# Minibinder mutations against a Streptomyces MarR regulator

The target is a MarR family winged helix-turn-helix transcriptional regulator from Streptomyces avermitilis. Its site is mostly helical, combining aromatic and aliphatic side chains from distant parts of the sequence with several charged residues.

Target sequence: MPGGPGNRRIAGSWPGESCRWALATDLFAARIEAYELKPKHVGLMVVLDAGRASSQLEVAGVMGVAPSLVVALADHLEKLGAIRRVRDSIDRRRQLLTLTEHGRELLTACGKLAQSADTEFAADLTAAESAVLSGLLERLGARQGLPTAATDH

Starting binder, 67 residues: PFKYLLRIMHMDRAARELAEIAIRVLKGRASERDEEELYRIVREGDPEMRELARFLLRIIERRRRRR

Structure prediction before any mutation:
Amino acid sequence: MPGGPGNRRIAGSWPGESCRWALATDLFAARIEAYELKPKHVGLMVVLDAGRASSQLEVAGVMGVAPSLVVALADHLEKLGAIRRVRDSIDRRRQLLTLTEHGRELLTACGKLAQSADTEFAADLTAAESAVLSGLLERLGARQGLPTAATDH
Amino acid sequence: PFKYLLRIMHMDRAARELAEIAIRVLKGRASERDEEELYRIVREGDPEMRELARFLLRIIERRRRRR
């Protein structure tokens, strides 16, 4: 069934059916291309929006990626006007990454696209199962200081 | 609001892998490999990871009884 994900008729209860989580991720990645973003750019903006990390090294630690990747991601986001670099007033050798108002708008737009993909992905979870998943994700994210639903206002 | 996708994509590797397994468990699509990984986490994971892995294994058990 090429090109037809989410068919409501089950294709024969195939146990090897592709991971729909991977398809949701692909859809998200494709949709954010219109903003000149890749998923890891959005990840960097999420970390900055959470307010728990601001230097490139701190962000790399939270994201679990090499500092050189964070530099490249930040360079791209700066060209888009989504972040700006500010020297630390206490240690001028440090650069702090700050999400701009435009960056927050982009993150909101990306969030809506992710929510759309989440809805399609979670279509067959009950409300109880969704609550279990949300609680589990909250605990896992909290292990590394990621925001839970705390950025909801 | 960021329910699932963005939250998972920015977790560290260990947490992301467990979250992905959790999604498959809740959808009733956990593989034998997923189950093996949960047992490994129960043996070798940190206390929080072990607790969550045990929880997911109980869900797999419950779904088997319903089938």

The binder meets the site through helices 1, 2 and 4 and nearby loops. All structures here are models, and every verdict on binding is predicted rather than measured. Each trial mutates the reference, meaning the best design so far, and is compared with it.

## Trial 1: E20->L

With E20->L, computed binding goes up sharply. Both side chains rest against target W21 from helix 2, but leucine probably suits the indole ring better than a charged carboxylate does. Binder M9 also reaches W21, while Y4 and L5 pick up target F121. This design becomes the reference.

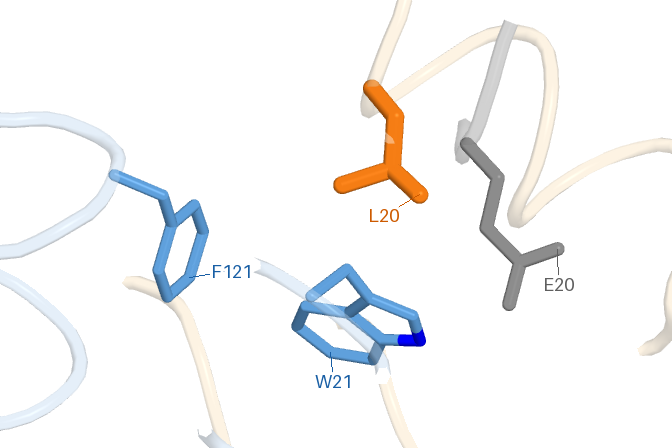
E20->L, with the old side chain in gray, the new one in orange, and target W21 and F121 in blue. Throughout, dashed lines are the polar contacts of just the one model drawn; the description keeps to bonds found in a majority of the models.

## Trial 2: L5->F

L5->F leaves computed binding about level and is not kept. In helix 1, phenylalanine retains leucine's contacts with target W21, F28 and A117 and the backbone hydrogen bond to D118. It exchanges A114 and F121 for A24 and T25, so the larger hydrophobe seems to redistribute packing without improving it.

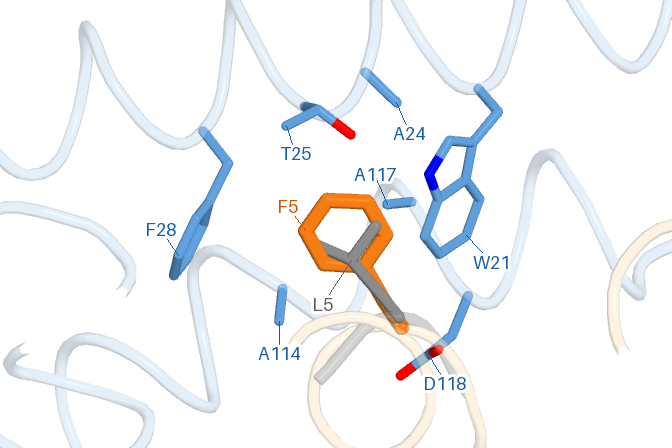
L5->F among target W21, A24, T25, F28, A114, A117 and D118.

## Trial 3: M11->L

Computed binding is essentially unchanged by M11->L, and the reference stands. In the loop after helix 1, methionine touches target L137, L140 and L146, whereas leucine reaches only L140. The shorter hydrophobic side chain appears sufficient in this setting.

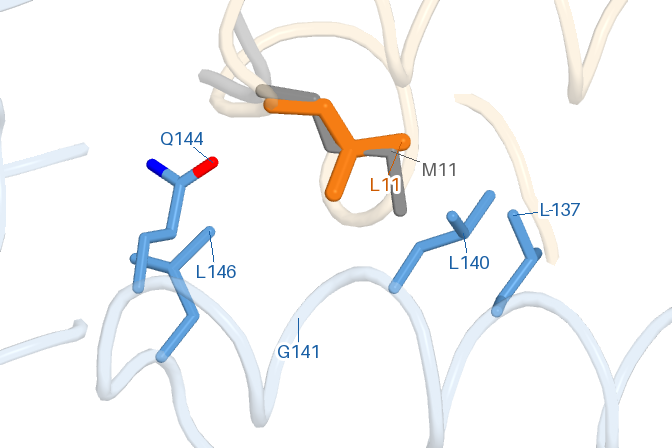
M11->L near target L137, L140 and L146.

## Trial 4: A15->Y

A15->Y sends computed binding far down. The alanine in helix 2 sits against target L140, and the variant cannot be placed reliably on the target. A likely reason is that a space suited to a methyl group cannot take a phenol ring. Alanine stays.

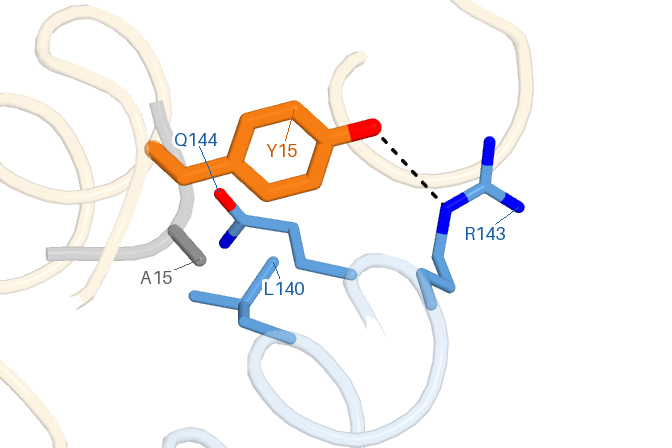
A15->Y beside target L140, R143 and Q144.

## Trial 5: L6->S

Computed binding drops steeply with L6->S, which is discarded. Leucine projects from helix 1 onto target F28, V42 and A114, and the serine variant has no dependable docked model. A small hydroxyl side chain would presumably leave this nonpolar patch poorly covered.

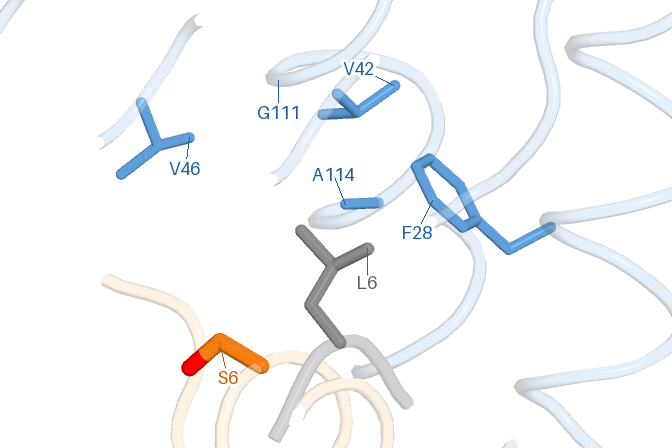
L6->S facing target F28, V42 and A114.

## Trial 6: R7->K

R7->K lowers computed binding, so arginine remains in helix 1. Arginine lies against target L137, while lysine touches A149 instead, and binder L5 loses target F121. Since the positive charge is conserved, arginine's reach or shape may be what matters.

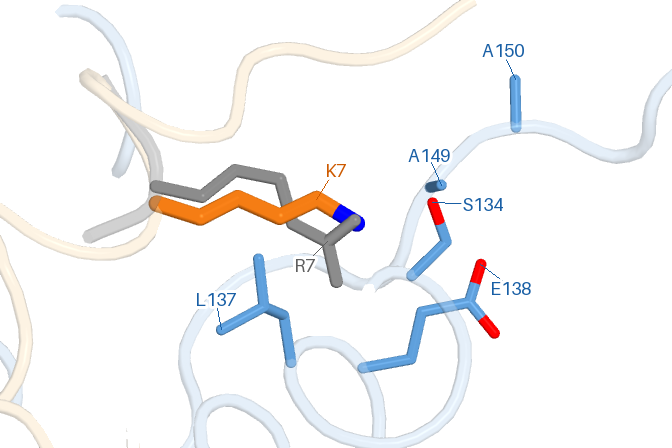
R7->K with target L137, E138 and A149.

## Trial 7: Y4->E

After Y4->E, computed binding falls a long way. Tyrosine, just before helix 1, contacts target D118, F121, A122, L133 and L137 and hydrogen bonds to S130. The variant's placement is uncertain, but glutamate lacks the ring's broad surface and may be repelled by D118. The reference keeps tyrosine.

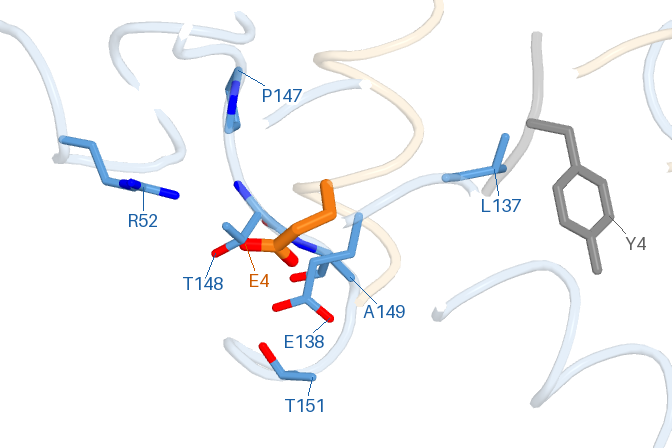
Y4->E, with the variant laid onto the earlier design's pose and target R52, L137, E138 and A149 among the residues drawn.

## Trial 8: M9->V

M9->V brings a large fall in computed binding and is dropped. From helix 1, methionine spans target W21, T25, F28 and P39. Valine only grazes T25, P39 and K40, which suggests it is too short to reach the aromatic rings. Binder H10 also loses its backbone hydrogen bond to target Q144.

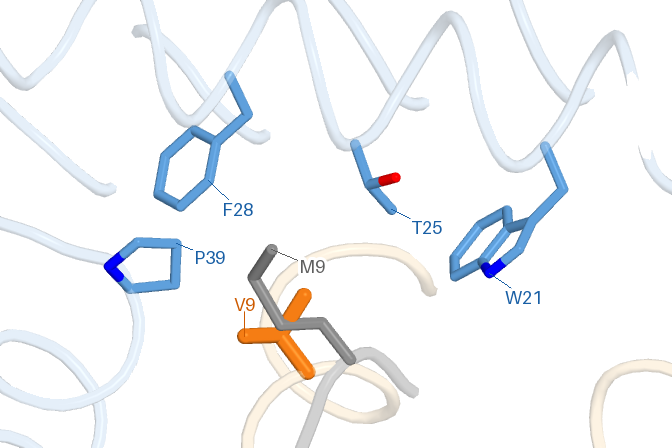
M9->V against target W21, T25, F28 and P39.

## Trial 9: L52->M

With L52->M, computed binding holds roughly steady, and the reference does not change. Either side chain in helix 4 meets target L136, R139 and L140, so this surface seems to accept both hydrophobes. The salt bridge from binder D12 to target R143 disappears without an evident net cost.

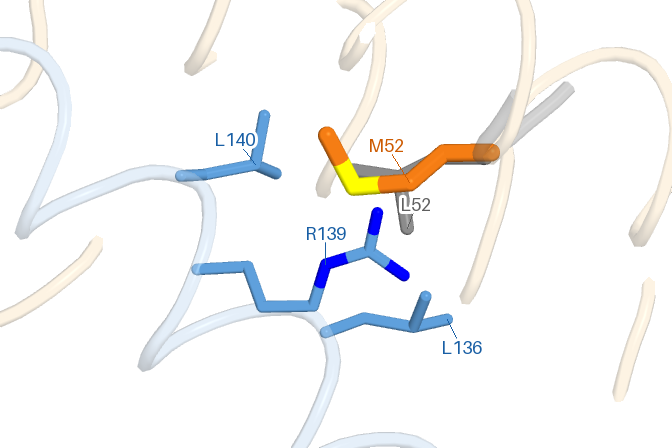
L52->M alongside target L136, R139 and L140.

## Trial 10: L6->N

L6->N takes computed binding sharply down and is set aside. No trustworthy arrangement replaces leucine's fit against target F28, V42 and A114. Asparagine is much nearer to leucine in size than serine is, so the two results together point to a need for nonpolar character.

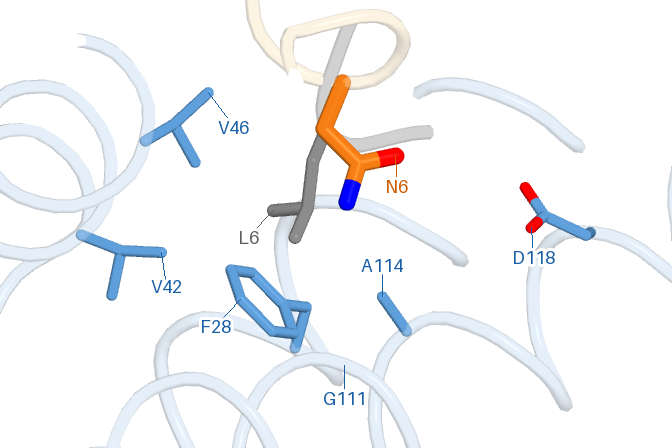
L6->N, with the variant overlaid on the earlier design's pose, near target F28, V42 and A114.

## Trial 11: D12->Y

Computed binding goes down heavily with D12->Y, so aspartate stays. This loop residue forms a salt bridge with target R143 and a backbone hydrogen bond to Q144. How the tyrosine variant docks is unclear. Losing the charge may contribute, but trial 9 tolerates loss of the same bridge, so bulk or altered loop geometry could also matter.

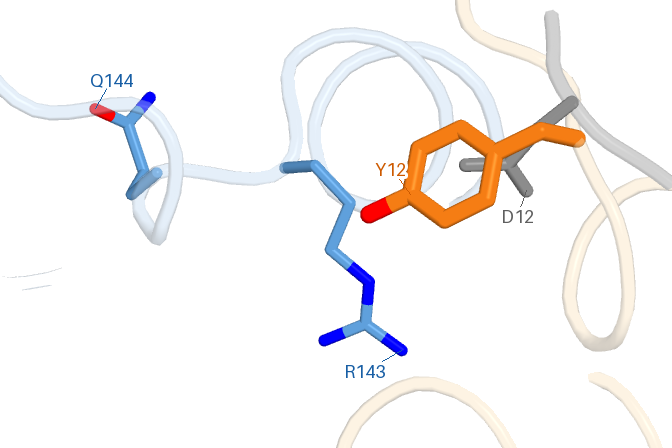
D12->Y next to target R143 and Q144.

## Trial 12: H10->D

H10->D cuts computed binding severely and is not adopted. At the end of helix 1, histidine rests on target G43 and makes a backbone hydrogen bond to Q144. Aspartate merely brushes K40, Q144 and L146, and binder L5 and M9 both lose target W21. A short, charged group probably fits poorly here and unsettles the helix's seating.

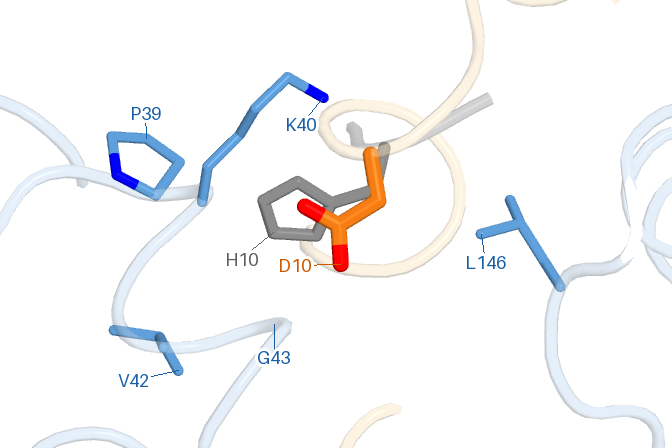
H10->D near target K40, G43 and L146.

## Trial 13: L6->M

Under L6->M, computed binding goes down, though less than with serine or asparagine. Methionine preserves the contacts with target F28, V42 and A114, while binder L5 loses target F121. Hydrophobicity appears to meet only part of the need, with leucine's branched shape perhaps supplying the rest. Leucine is retained.

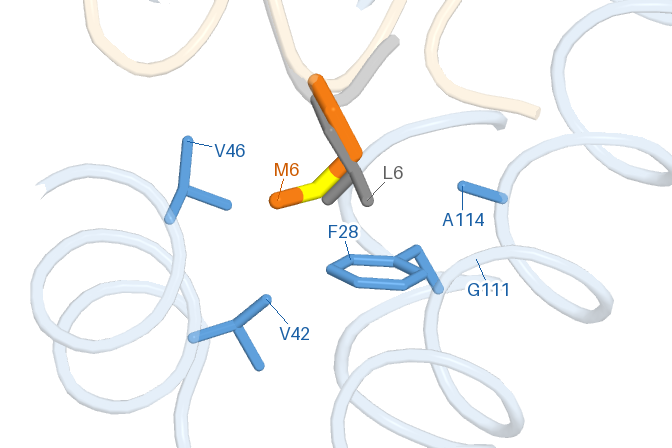
L6->M facing target F28, V42 and A114.

## Trial 14: I8->V

I8->V reduces computed binding and is not carried forward. Both residues touch target W21 and L137 from helix 1, so the contacts alone do not explain the decline. Valine is one carbon smaller and may fill the space less snugly.

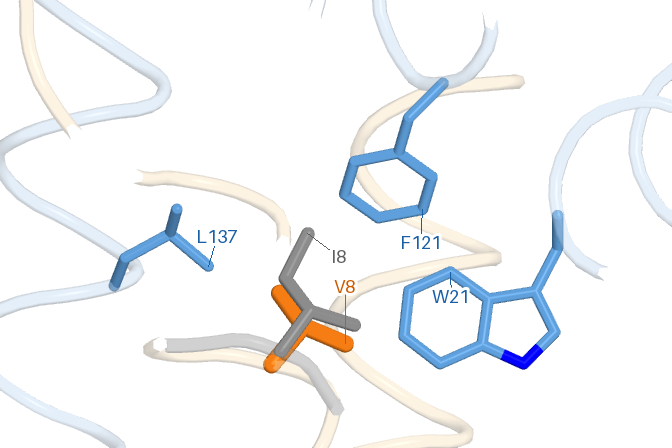
I8->V with target W21, F121 and L137.

## Trial 15: I8->L

A steep drop in computed binding follows I8->L, and isoleucine stays. Leucine also touches target W21 and L137, but neighboring contacts shift: binder L6 loses target A114, binder R7 loses L137, and binder F2 gains target C110 and A114. Taken with the valine result, this suggests that both isoleucine's volume and its branching pattern matter.

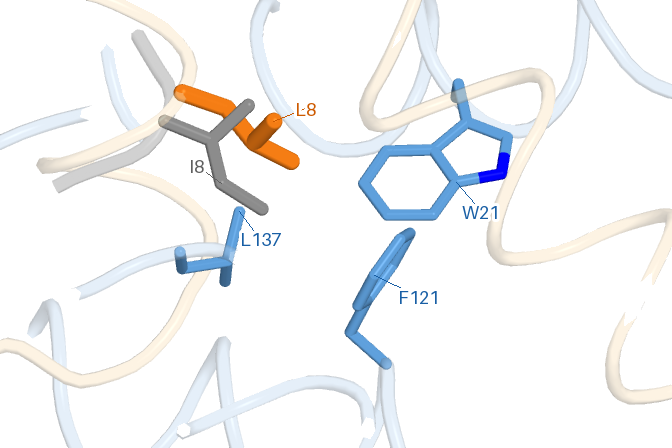
I8->L with target W21, F121 and L137.

## Trial 16: H10->M

Computed binding goes up with H10->M. Methionine keeps the contact with target G43 and the backbone hydrogen bond to Q144, and extends to V46 and L146. A flexible nonpolar chain plausibly suits these aliphatic neighbors better than histidine or aspartate does. The reference now carries E20->L + H10->M.

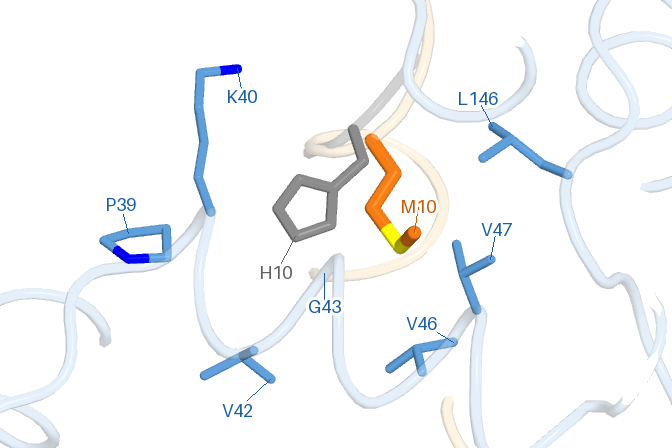
H10->M among target G43, V46 and L146.

## Trial 17: L26->M

L26->M moves computed binding down, leaving the reference as it is. Leucine in helix 2 covers target E129, V132 and L133, while methionine holds only V132, and adjacent binder K27 loses target L125. The branched side chain seems to sit better across this helical surface.

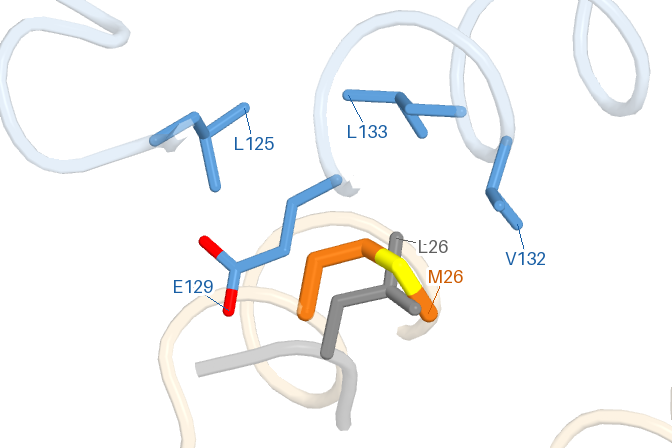
L26->M beside target L125, E129, V132 and L133.

## Trial 18: M11->L

Made on the current reference, M11->L raises computed binding and is kept. Leucine retains target L140 and gives up L137. Elsewhere, binder P1 gains target G111, and binder L5 trades target T25 and F28 for A117 and F121. These mixed changes do not clearly explain the gain. The background differs from that of trial 3 only by H10->M, which suggests that the adjacent positions influence each other.

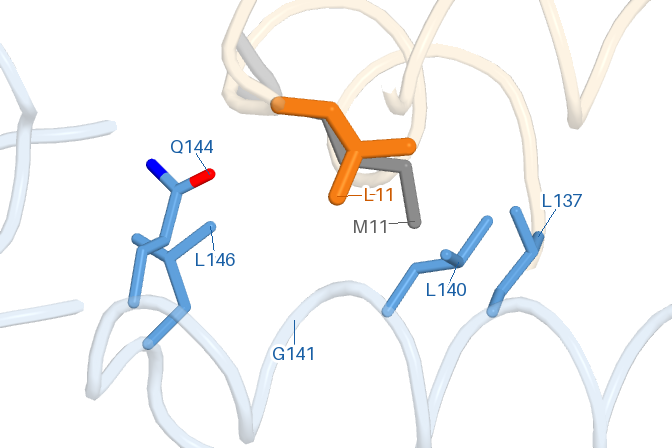
M11->L near target L137, L140, Q144 and L146.

## The resulting design: E20->L + H10->M + M11->L

The best design overall carries E20->L + H10->M + M11->L. Its computed binding is far above that of the start, and its interface is predicted with confidence.

Final sequence: PFKYLLRIMMLDRAARELALIAIRVLKGRASERDEEELYRIVREGDPEMRELARFLLRIIERRRRRR

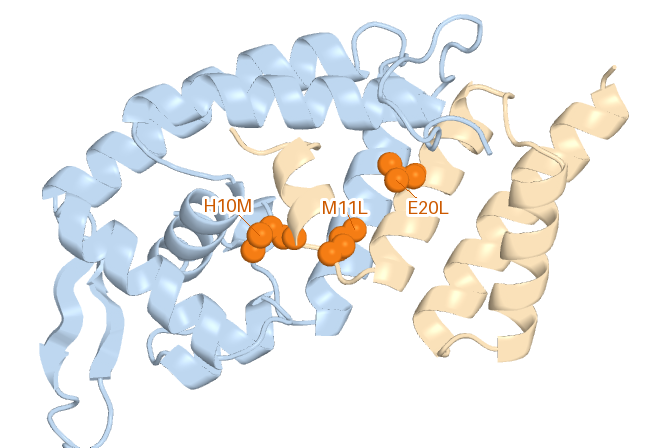
The whole final complex, with the target in pale blue, the binder in pale orange, and the side chains from E20->L + H10->M + M11->L as orange spheres.

## What this target wants from a binder

The predictions favor a closely fitted hydrophobic face on and around binder helix 1. That means tyrosine at position 4 against target D118, F121 and L133, leucine at 6 by target V42, and isoleucine at 8 against target W21 and L137. Methionine at 9 reaches target W21 and F28, and methionine at 10 lies by target G43 and L146. With that second methionine present, leucine is preferred at 11. Arginine fares better than lysine at 7.

In helix 2, the models favor leucine over glutamate at position 20, facing target W21, which gives the largest single gain in computed binding. They also prefer a small residue at 15 against target L140, and leucine at 26 across target V132 and L133. Acidic binder residues D12, D46, E48 and E51 pair with target R143 or R139, although only D12 is tested by mutation. Binder positions 5 and 52 each tolerate the alternative hydrophobe tried.

The predictions argue against polar residues at binder position 6, acidic ones at 4 or 10, a short side chain at 9, and bulky rings at 12 or 15. Even conservative swaps at 6, 7, 8 and 26 lower computed binding, so shape appears to count alongside hydrophobicity. A mutation with no predicted effect can still be worth retesting once its neighbor changes.